Biochemist: The target is a bacterial glyoxalase family protein: MLKKLWCNMMVADVNKAIEFYADVLGFQHVMSVPMGAEEVLFQHDRNKVLVYALIKNGDIELMLQEQKSLRENIPAFADSADISSSAVLYFEVDDLETLAARLKTQCEVVRDLHDTFYGMKEFYVKDLNGYVLGFAQPAAR

The starting nanobody, numbered sequentially along its chain, is: DVQLQASGGGSVQAGGSLRLSCVASQNISDFYLLGWYRQVPGSQRERVALIVFLLTGYAGSVEGRFTISRDNAKNSIYLQMNNLKPEDSAVYYCRAYNERAYWGQGTQVTVSS

In silico complex, binder last:
Amino acid sequence: MLKKLWCNMMVADVNKAIEFYADVLGFQHVMSVPMGAEEVLFQHDRNKVLVYALIKNGDIELMLQEQKSLRENIPAFADSADISSSAVLYFEVDDLETLAARLKTQCEVVRDLHDTFYGMKEFYVKDLNGYVLGFAQPAAR
Amino acid sequence: DVQLQASGGGSVQAGGSLRLSCVASQNISDFYLLGWYRQVPGSQRERVALIVFLLTGYAGSVEGRFTISRDNAKNSIYLQMNNLKPEDSAVYYCRAYNERAYWGQGTQVTVSS
Repeated sequence: MLKKLWCNMMVADVNKAIEFYADVLGFQHVMSVPMGAEEVLFQHDRNKVLVYALIKNGDIELMLQEQKSLRENIPAFADSADISSSAVLYFEVDDLETLAARLKTQCEVVRDLHDTFYGMKEFYVKDLNGYVLGFAQPAAR
Repeated sequence: DVQLQASGGGSVQAGGSLRLSCVASQNISDFYLLGWYRQVPGSQRERVALIVFLLTGYAGSVEGRFTISRDNAKNSIYLQMNNLKPEDSAVYYCRAYNERAYWGQGTQVTVSS
């Protein structure tokens, strides 16, 4: 039986990813691990080179791992050339129009606000590493 | 509340081995971090080894000699300590963290030259 899901995202720079998700989506730093893995930080220290972080927004948690570290952990990634994914992180949100207006000024827009045939209003951007983030709210009637 | 029970300490000659155990009162898969720390009198606790999801890490002074591991079925974490040196003598504490930090009561390791 599955108990919990964590998405572990390969990133080029853990500090920048923490800041992006904090500034853009309001994620908060939970803990991080500096290079050398000799300590755990429970407050974000931008002056350290980080290999791992856990961030959260409400019940949503994401793991961020520096690309060299993650390639060493997972042999399947050892020879991959770039950070990439064919998966979308899809979030249901409140007040999508306000969020989309703000994100347009901060991110590359992949697909602007639109209504779908399945009753959702949606908006898509890329994060700093090229991951696609989708945001949705039930469409108004 | 979470309780951690550390054991396995003792006295050993330099070059010897010991295995520390720490049993948790709840499922250890619920924690973001599992680890071992040590303290000598008059000093702060120092990190010895940790598990953070897919990562393991070691203090430089113990890398290659110590191995942290876990057994989820027994709610236990372990520290295998090989090639022990007198400077490894300390009280060893296990730690677990999710939204709060929890500590074991400690187990004494004494390495004589």

Structural biologist: Every structure and binding outcome here is computed, and none has been checked by experiment.

Biochemist: The starting binder has no reliable pose, so no contacts can be assigned. Say whether V52→I in its CDR2, with Y97→L and E99→R in CDR3, raises binding.

Structural biologist: It does, with a large predicted gain. Binder I52 rests on target V33 and V40, L97 on target V40 and F42, and R99 against F42. Branched aliphatic side chains plausibly suit this greasy patch, though the edits share the credit. All three carry forward into the best design so far.

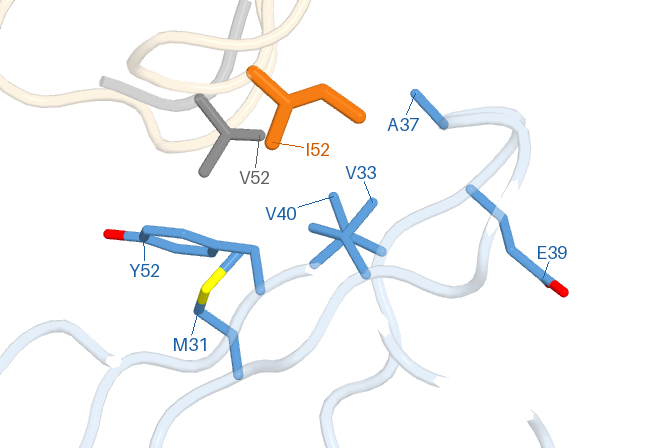
Binder V52→I near target V33 and V40, with the old side chain gray, the new one orange and target residues blue. Each close-up shows one of several predicted models, with close polar atoms joined by dashes; a bond that most other predictions lack is treated as absent in the text.

Biochemist: In CDR2, binder L54 makes a backbone hydrogen bond to target N73, and G57 grazes target G36 and A37. Are L54→T and G57→H worth it?

Structural biologist: Probably not; binding is predicted to fall sharply. The variant has no dependable pose. Threonine may strain the loop, or histidine may crowd the target's backbone.

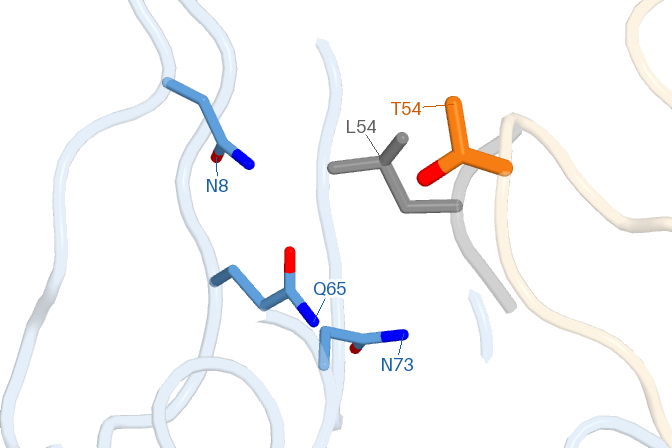
Binder L54→T, overlaid on the earlier pose, near target N8, Q65 and N73.

Biochemist: Binder I52 touches target V33 and V40, F53 lies against target M31, Y52 and M63, and G57 skims target G36 and A37. Good or bad for binding: I52→S, F53→L and G57→L?

Structural biologist: Bad, and markedly so in the prediction. No convincing complex forms. Serine removes hydrophobic surface facing the valines, a plausible cause, but either leucine could contribute.

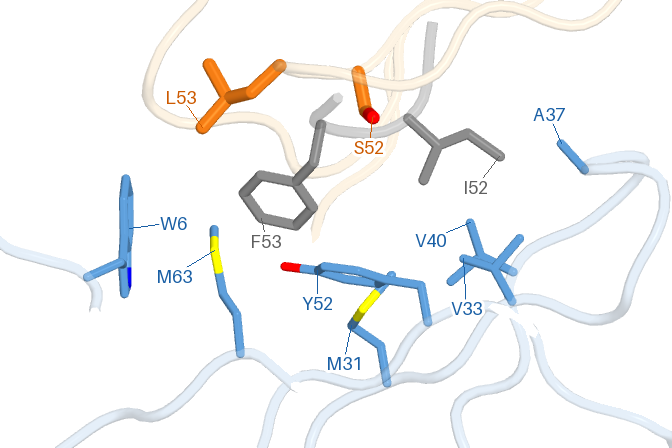
Binder F53→L and I52→S, overlaid on the earlier pose, near target M31, V33, V40 and Y52.

Biochemist: Binder L50 leans on target E38, F53 on target M31, Y52 and M63, and L97 on target V40 and F42. Are L50→F, F53→L and L97→F a gain-of-affinity combination?

Structural biologist: No, predicted affinity drops steeply. The binder's placement becomes uncertain. All these side chains remain hydrophobic, so I suspect shape matters as well as greasiness.

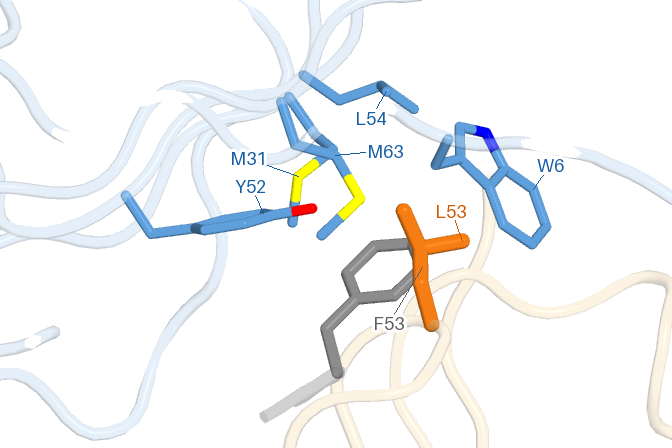
Binder F53→L near target M31, Y52 and M63.

Biochemist: Binder I52 meets target V33 and V40, while L55 meets target V33 and Y52. Is the I52→W, L55→W variant an upgrade or a downgrade?

Structural biologist: A large predicted downgrade. It finds no settled pose. Both positions border target V33, where there may be too little room for two indole rings.

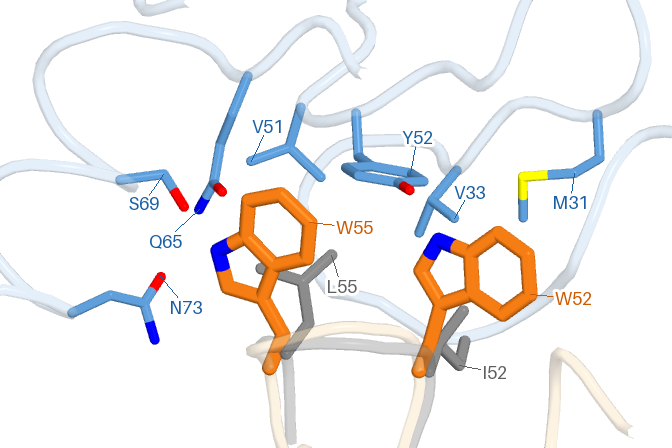
Binder L55→W and I52→W, overlaid on the earlier pose, near target V33, V51 and Y52.

Biochemist: Binder I52 covers target V33 and V40, and N98 in CDR3 only brushes target F42. Is complex formation favoured or disfavoured by I52→S with N98→R?

Structural biologist: Strongly disfavoured in the model. The pose is again undefined. Both variants with serine at 52 fare poorly, consistent with a need for hydrophobic contact there, though neither tests it alone.

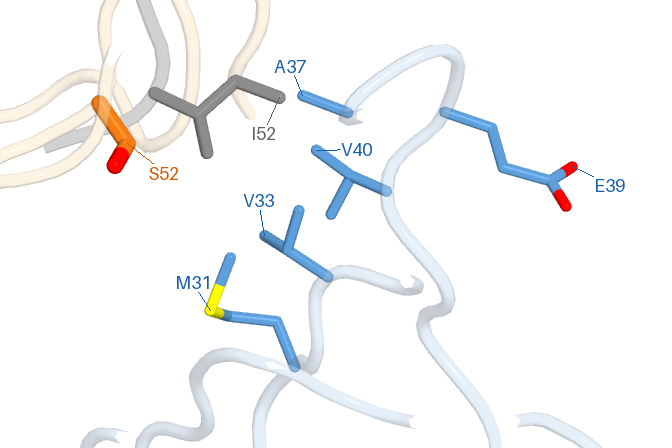
Binder I52→S near target V33 and V40.

Biochemist: Binder F53 contacts target M31, Y52 and M63; L55, target V33 and Y52; and L97, target V40 and F42. Say whether F53→V, L55→K and L97→I raise binding.

Structural biologist: They don't; they lower predicted binding greatly. No trustworthy pose emerges. Lysine brings charge to a nonpolar contact, valine shortens the reach, and isoleucine shifts a branch point. Any of these could be responsible.

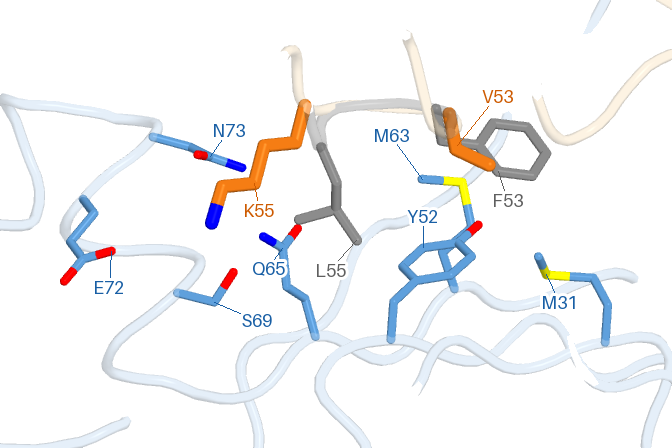
Binder L55→K and F53→V near target M31, Y52, M63 and Q65.

Biochemist: Binder N98 makes only glancing contact with target F42. Is N98→L by itself worth it?

Structural biologist: Probably not; binding is predicted to fall. Leucine also just grazes F42, so the added hydrophobicity gains no packing. The contacts don't explain the decline.

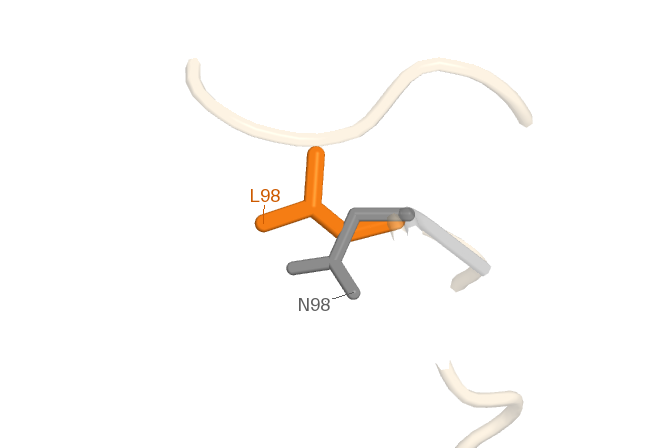
Binder N98→L, with no target residue close enough to draw.

Biochemist: Binder I28 in CDR1 has no consistent target contact, and F53 sits against target M31, Y52 and M63. Good or bad for binding: I28→L with F53→M?

Structural biologist: Good, with a large predicted improvement. Binder L28 still has no lasting contact, while M53 keeps target M31 and Y52 but gives up M63. Flexible, unbranched methionine may fit more comfortably, although an indirect effect of L28 is possible. Both edits join the best design so far.

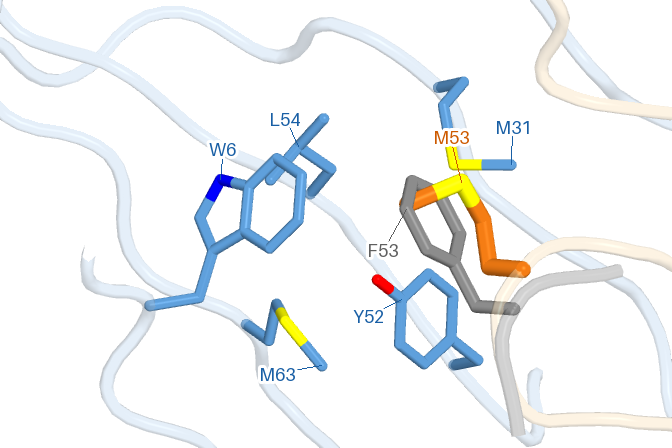
Binder F53→M near target M31, Y52 and M63.

Biochemist: Binder L50 rests against target E38. Is L50→W a gain-of-affinity substitution?

Structural biologist: No, it reduces predicted affinity substantially. Tryptophan touches target A37 and E38 and hydrogen-bonds to the A37 backbone, but binder I52 loses its contact with A37. The ring probably disturbs how this target loop seats, so a new hydrogen bond needn't mean a better interface.

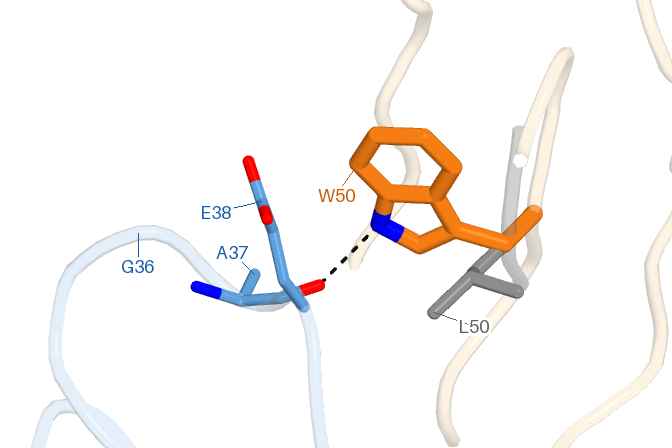
Binder L50→W near target G36, A37 and E38.

Biochemist: Binder I52 now reaches target V33, A37, E39 and V40. Its neighbour M53 touches target M31 and Y52, and L97 touches target V40 and F42. Is the I52→V, M53→F, L97→G variant an upgrade or a downgrade?

Structural biologist: A major downgrade, as modelled. Valine keeps only target V33 and V40, phenylalanine meets target W6, Y52 and L54, and glycine makes no steady contact. Binder Y32 trades target F42 for L54, and binder R99 hydrogen-bonds to the F42 backbone. That rearrangement apparently cannot repay the lost packing.

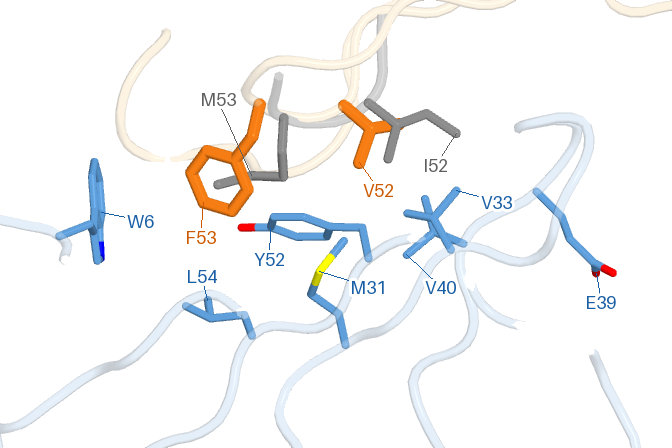
Binder I52→V and M53→F near target W6, V33, V40, Y52 and L54.

Biochemist: Binder L55 lies on target V33 and Y52, and R99 now just skims target F42. Is complex formation favoured or disfavoured by L55→Y with R99→F?

Structural biologist: Heavily disfavoured, the prediction says. The variant has no credible pose. Tyrosine may be too large for leucine's place, or arginine may matter more than its light contact suggests.

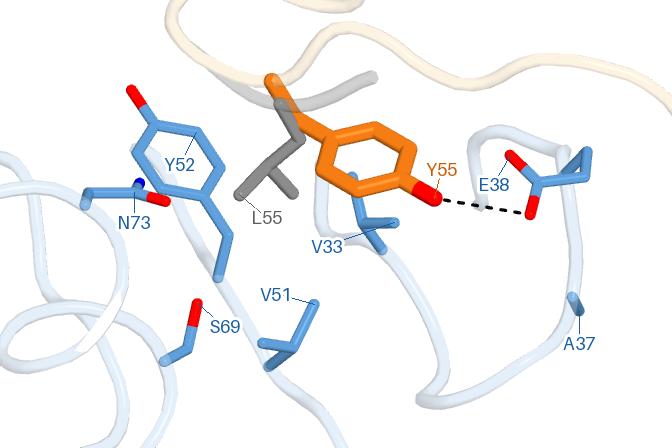
Binder L55→Y near target V33, V51 and Y52.

Biochemist: Binder Y32 in CDR1 contacts target M31 and F42. Binder L54 grazes target N8, M63, Q65 and N73, and N98 grazes target F42. Say whether Y32→T, L54→F and N98→L raise binding.

Structural biologist: They don't; computed binding is far lower. No stable placement appears. Threonine probably cannot span what the tyrosine ring does, but N98→L is already unfavourable alone, and phenylalanine's part is unknown.

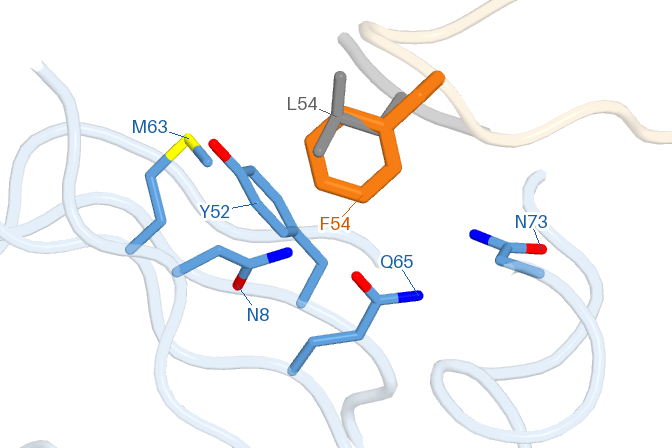
Binder L54→F near target N8, M63, Q65 and N73.

Biochemist: Binder G57 hardly reaches target G36 and A37. Is G57→S worth it?

Structural biologist: Probably, yes. A gain in binding is predicted. Serine nestles against target A37 and hydrogen-bonds to its backbone, and binder L55 gains contact with A37 too. A small polar side chain seems to secure this loop where histidine or leucine may crowd it. The edit stays in the best design so far.

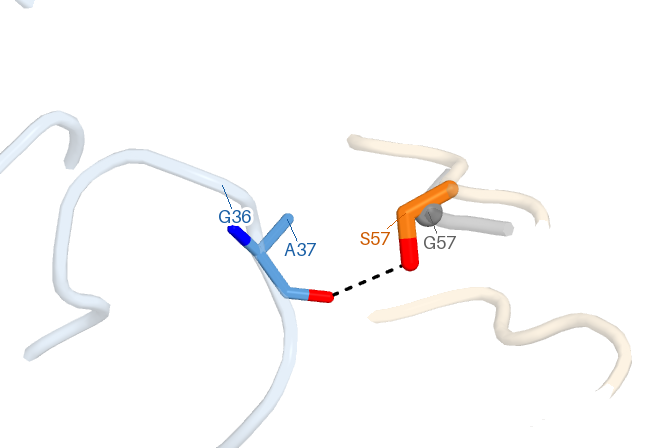
Binder G57→S near target G36 and A37.

Biochemist: Binder Y32 now spans target V30, M31 and F42, and L55 spans target V33, A37 and Y52. Good or bad for binding: Y32→N with L55→I?

Structural biologist: Bad, by a wide predicted margin. Asparagine touches target V40 and F42, abandoning V30 and M31. Isoleucine touches target V51 and Y52, abandoning V33 and A37. Either shift could loosen the hydrophobic centre of the interface.

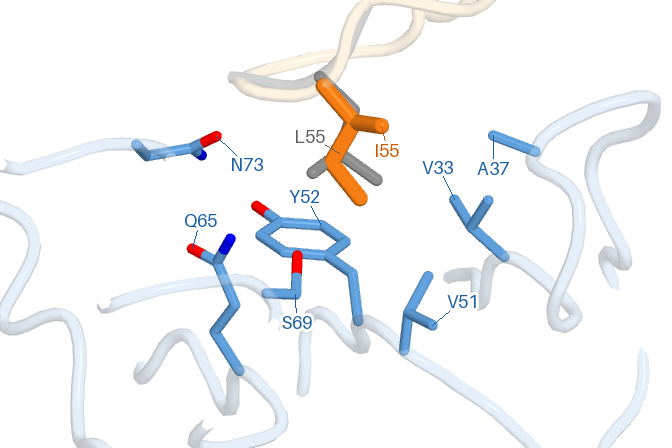
Binder L55→I near target V33, A37, V51 and Y52.

Biochemist: Binder M53 meets target M31 and Y52, and L55 meets target V33, A37 and Y52. Are M53→Y and L55→Y a gain-of-affinity pair?

Structural biologist: No, modelled affinity falls a long way. Binder Y53 hydrogen-bonds to target N8 and touches Y52 and M63. Binder Y55 contacts target A37, V51 and Y52, with hydrogen bonds to Q65, S69 and the V51 backbone. But these positions lose target M31 and V33, binder Y32 swaps target V30 for V40, and binder L97 loses V40. Polar gains seemingly don't offset the disrupted packing.

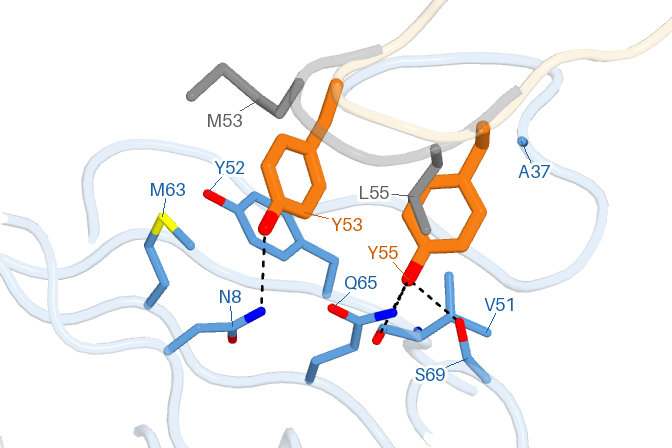
Binder L55→Y and M53→Y near target N8, V51, Y52, Q65 and S69.

Biochemist: Binder L55 sits against target V33, A37 and Y52, and L97 against target V40 and F42. Is the L55→M, L97→F variant an upgrade or a downgrade?

Structural biologist: A steep predicted downgrade. Methionine exchanges target A37 for V51, while phenylalanine keeps leucine's partners. Binder Y32 loses target V30, and binder I52 loses target V40. The bulkier ring or longer chain may push neighbours out of place.

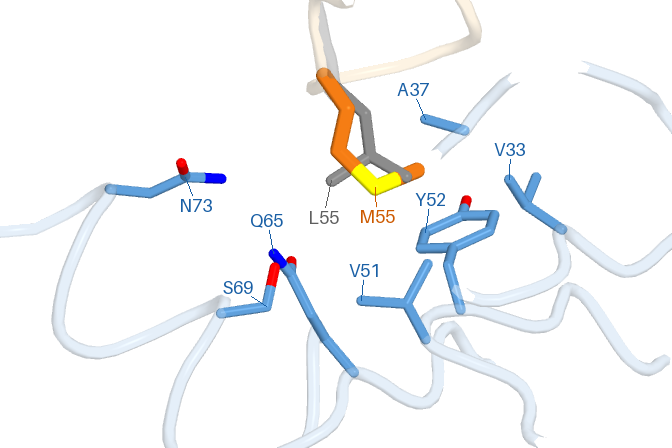
Binder L55→M near target V33, A37, V51 and Y52.

Biochemist: Binder L54 lightly touches target N8, M63, Q65 and N73, and T56 in CDR2 has no persistent contact. Is complex formation favoured or disfavoured by L54→P with T56→I?

Structural biologist: Disfavoured, according to the prediction. Proline meets target Y52 and M63 and makes a backbone hydrogen bond to N73, while isoleucine finds no steady partner. Binder M53 loses target M31 and Y52, and binder Y32 loses V30. Proline's rigid ring may reshape the loop at its neighbour's expense.

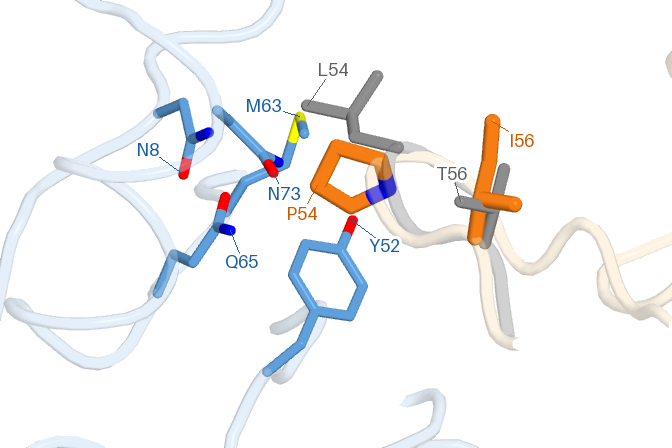
Binder L54→P and T56→I near target Y52, M63 and N73.

Biochemist: Which design is best overall?

Structural biologist: The one carrying I28→L, V52→I, F53→M, G57→S, Y97→L and E99→R. It has a confidently modelled interface and is predicted to bind far better than the start.

Its sequence is: DVQLQASGGGSVQAGGSLRLSCVASQNLSDFYLLGWYRQVPGSQRERVALIIMLLTSYAGSVEGRFTISRDNAKNSIYLQMNNLKPEDSAVYYCRALNRRAYWGQGTQVTVSS

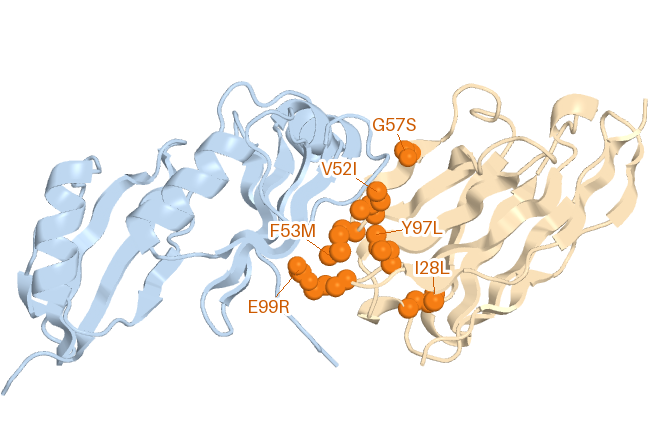
The final complex, with the target pale blue, the binder pale orange and side chains that differ from the start as orange spheres.

Biochemist: What does this target want from a binder?

Structural biologist: The predictions favour closely fitted hydrophobic side chains. In CDR2, binder I52 covers target V33, A37 and V40, flexible M53 covers M31 and Y52, and L55 covers V33, A37 and Y52. In CDR1, binder Y32's ring spans target V30, M31 and F42, and binder L33 meets V40. In CDR3, binder L97 meets target V40 and F42, with R99 against F42.

Polar contacts serve the target's loop: small binder S57 hydrogen-bonds to the A37 backbone, and framework R47 forms a salt bridge with target E38, which binder L50 also touches.

The predictions argue directly against tryptophan at binder position 50 and leucine at 98. Less certainly, since those edits come in groups, they discourage aromatic rings at 52, 53, 55 and 97, shrinking 32, 52 or 97, replacing either leucine at 54 or 55, and bulk at 57. Above all, they favour keeping the hydrophobic fit intact over adding hydrogen bonds that disturb it.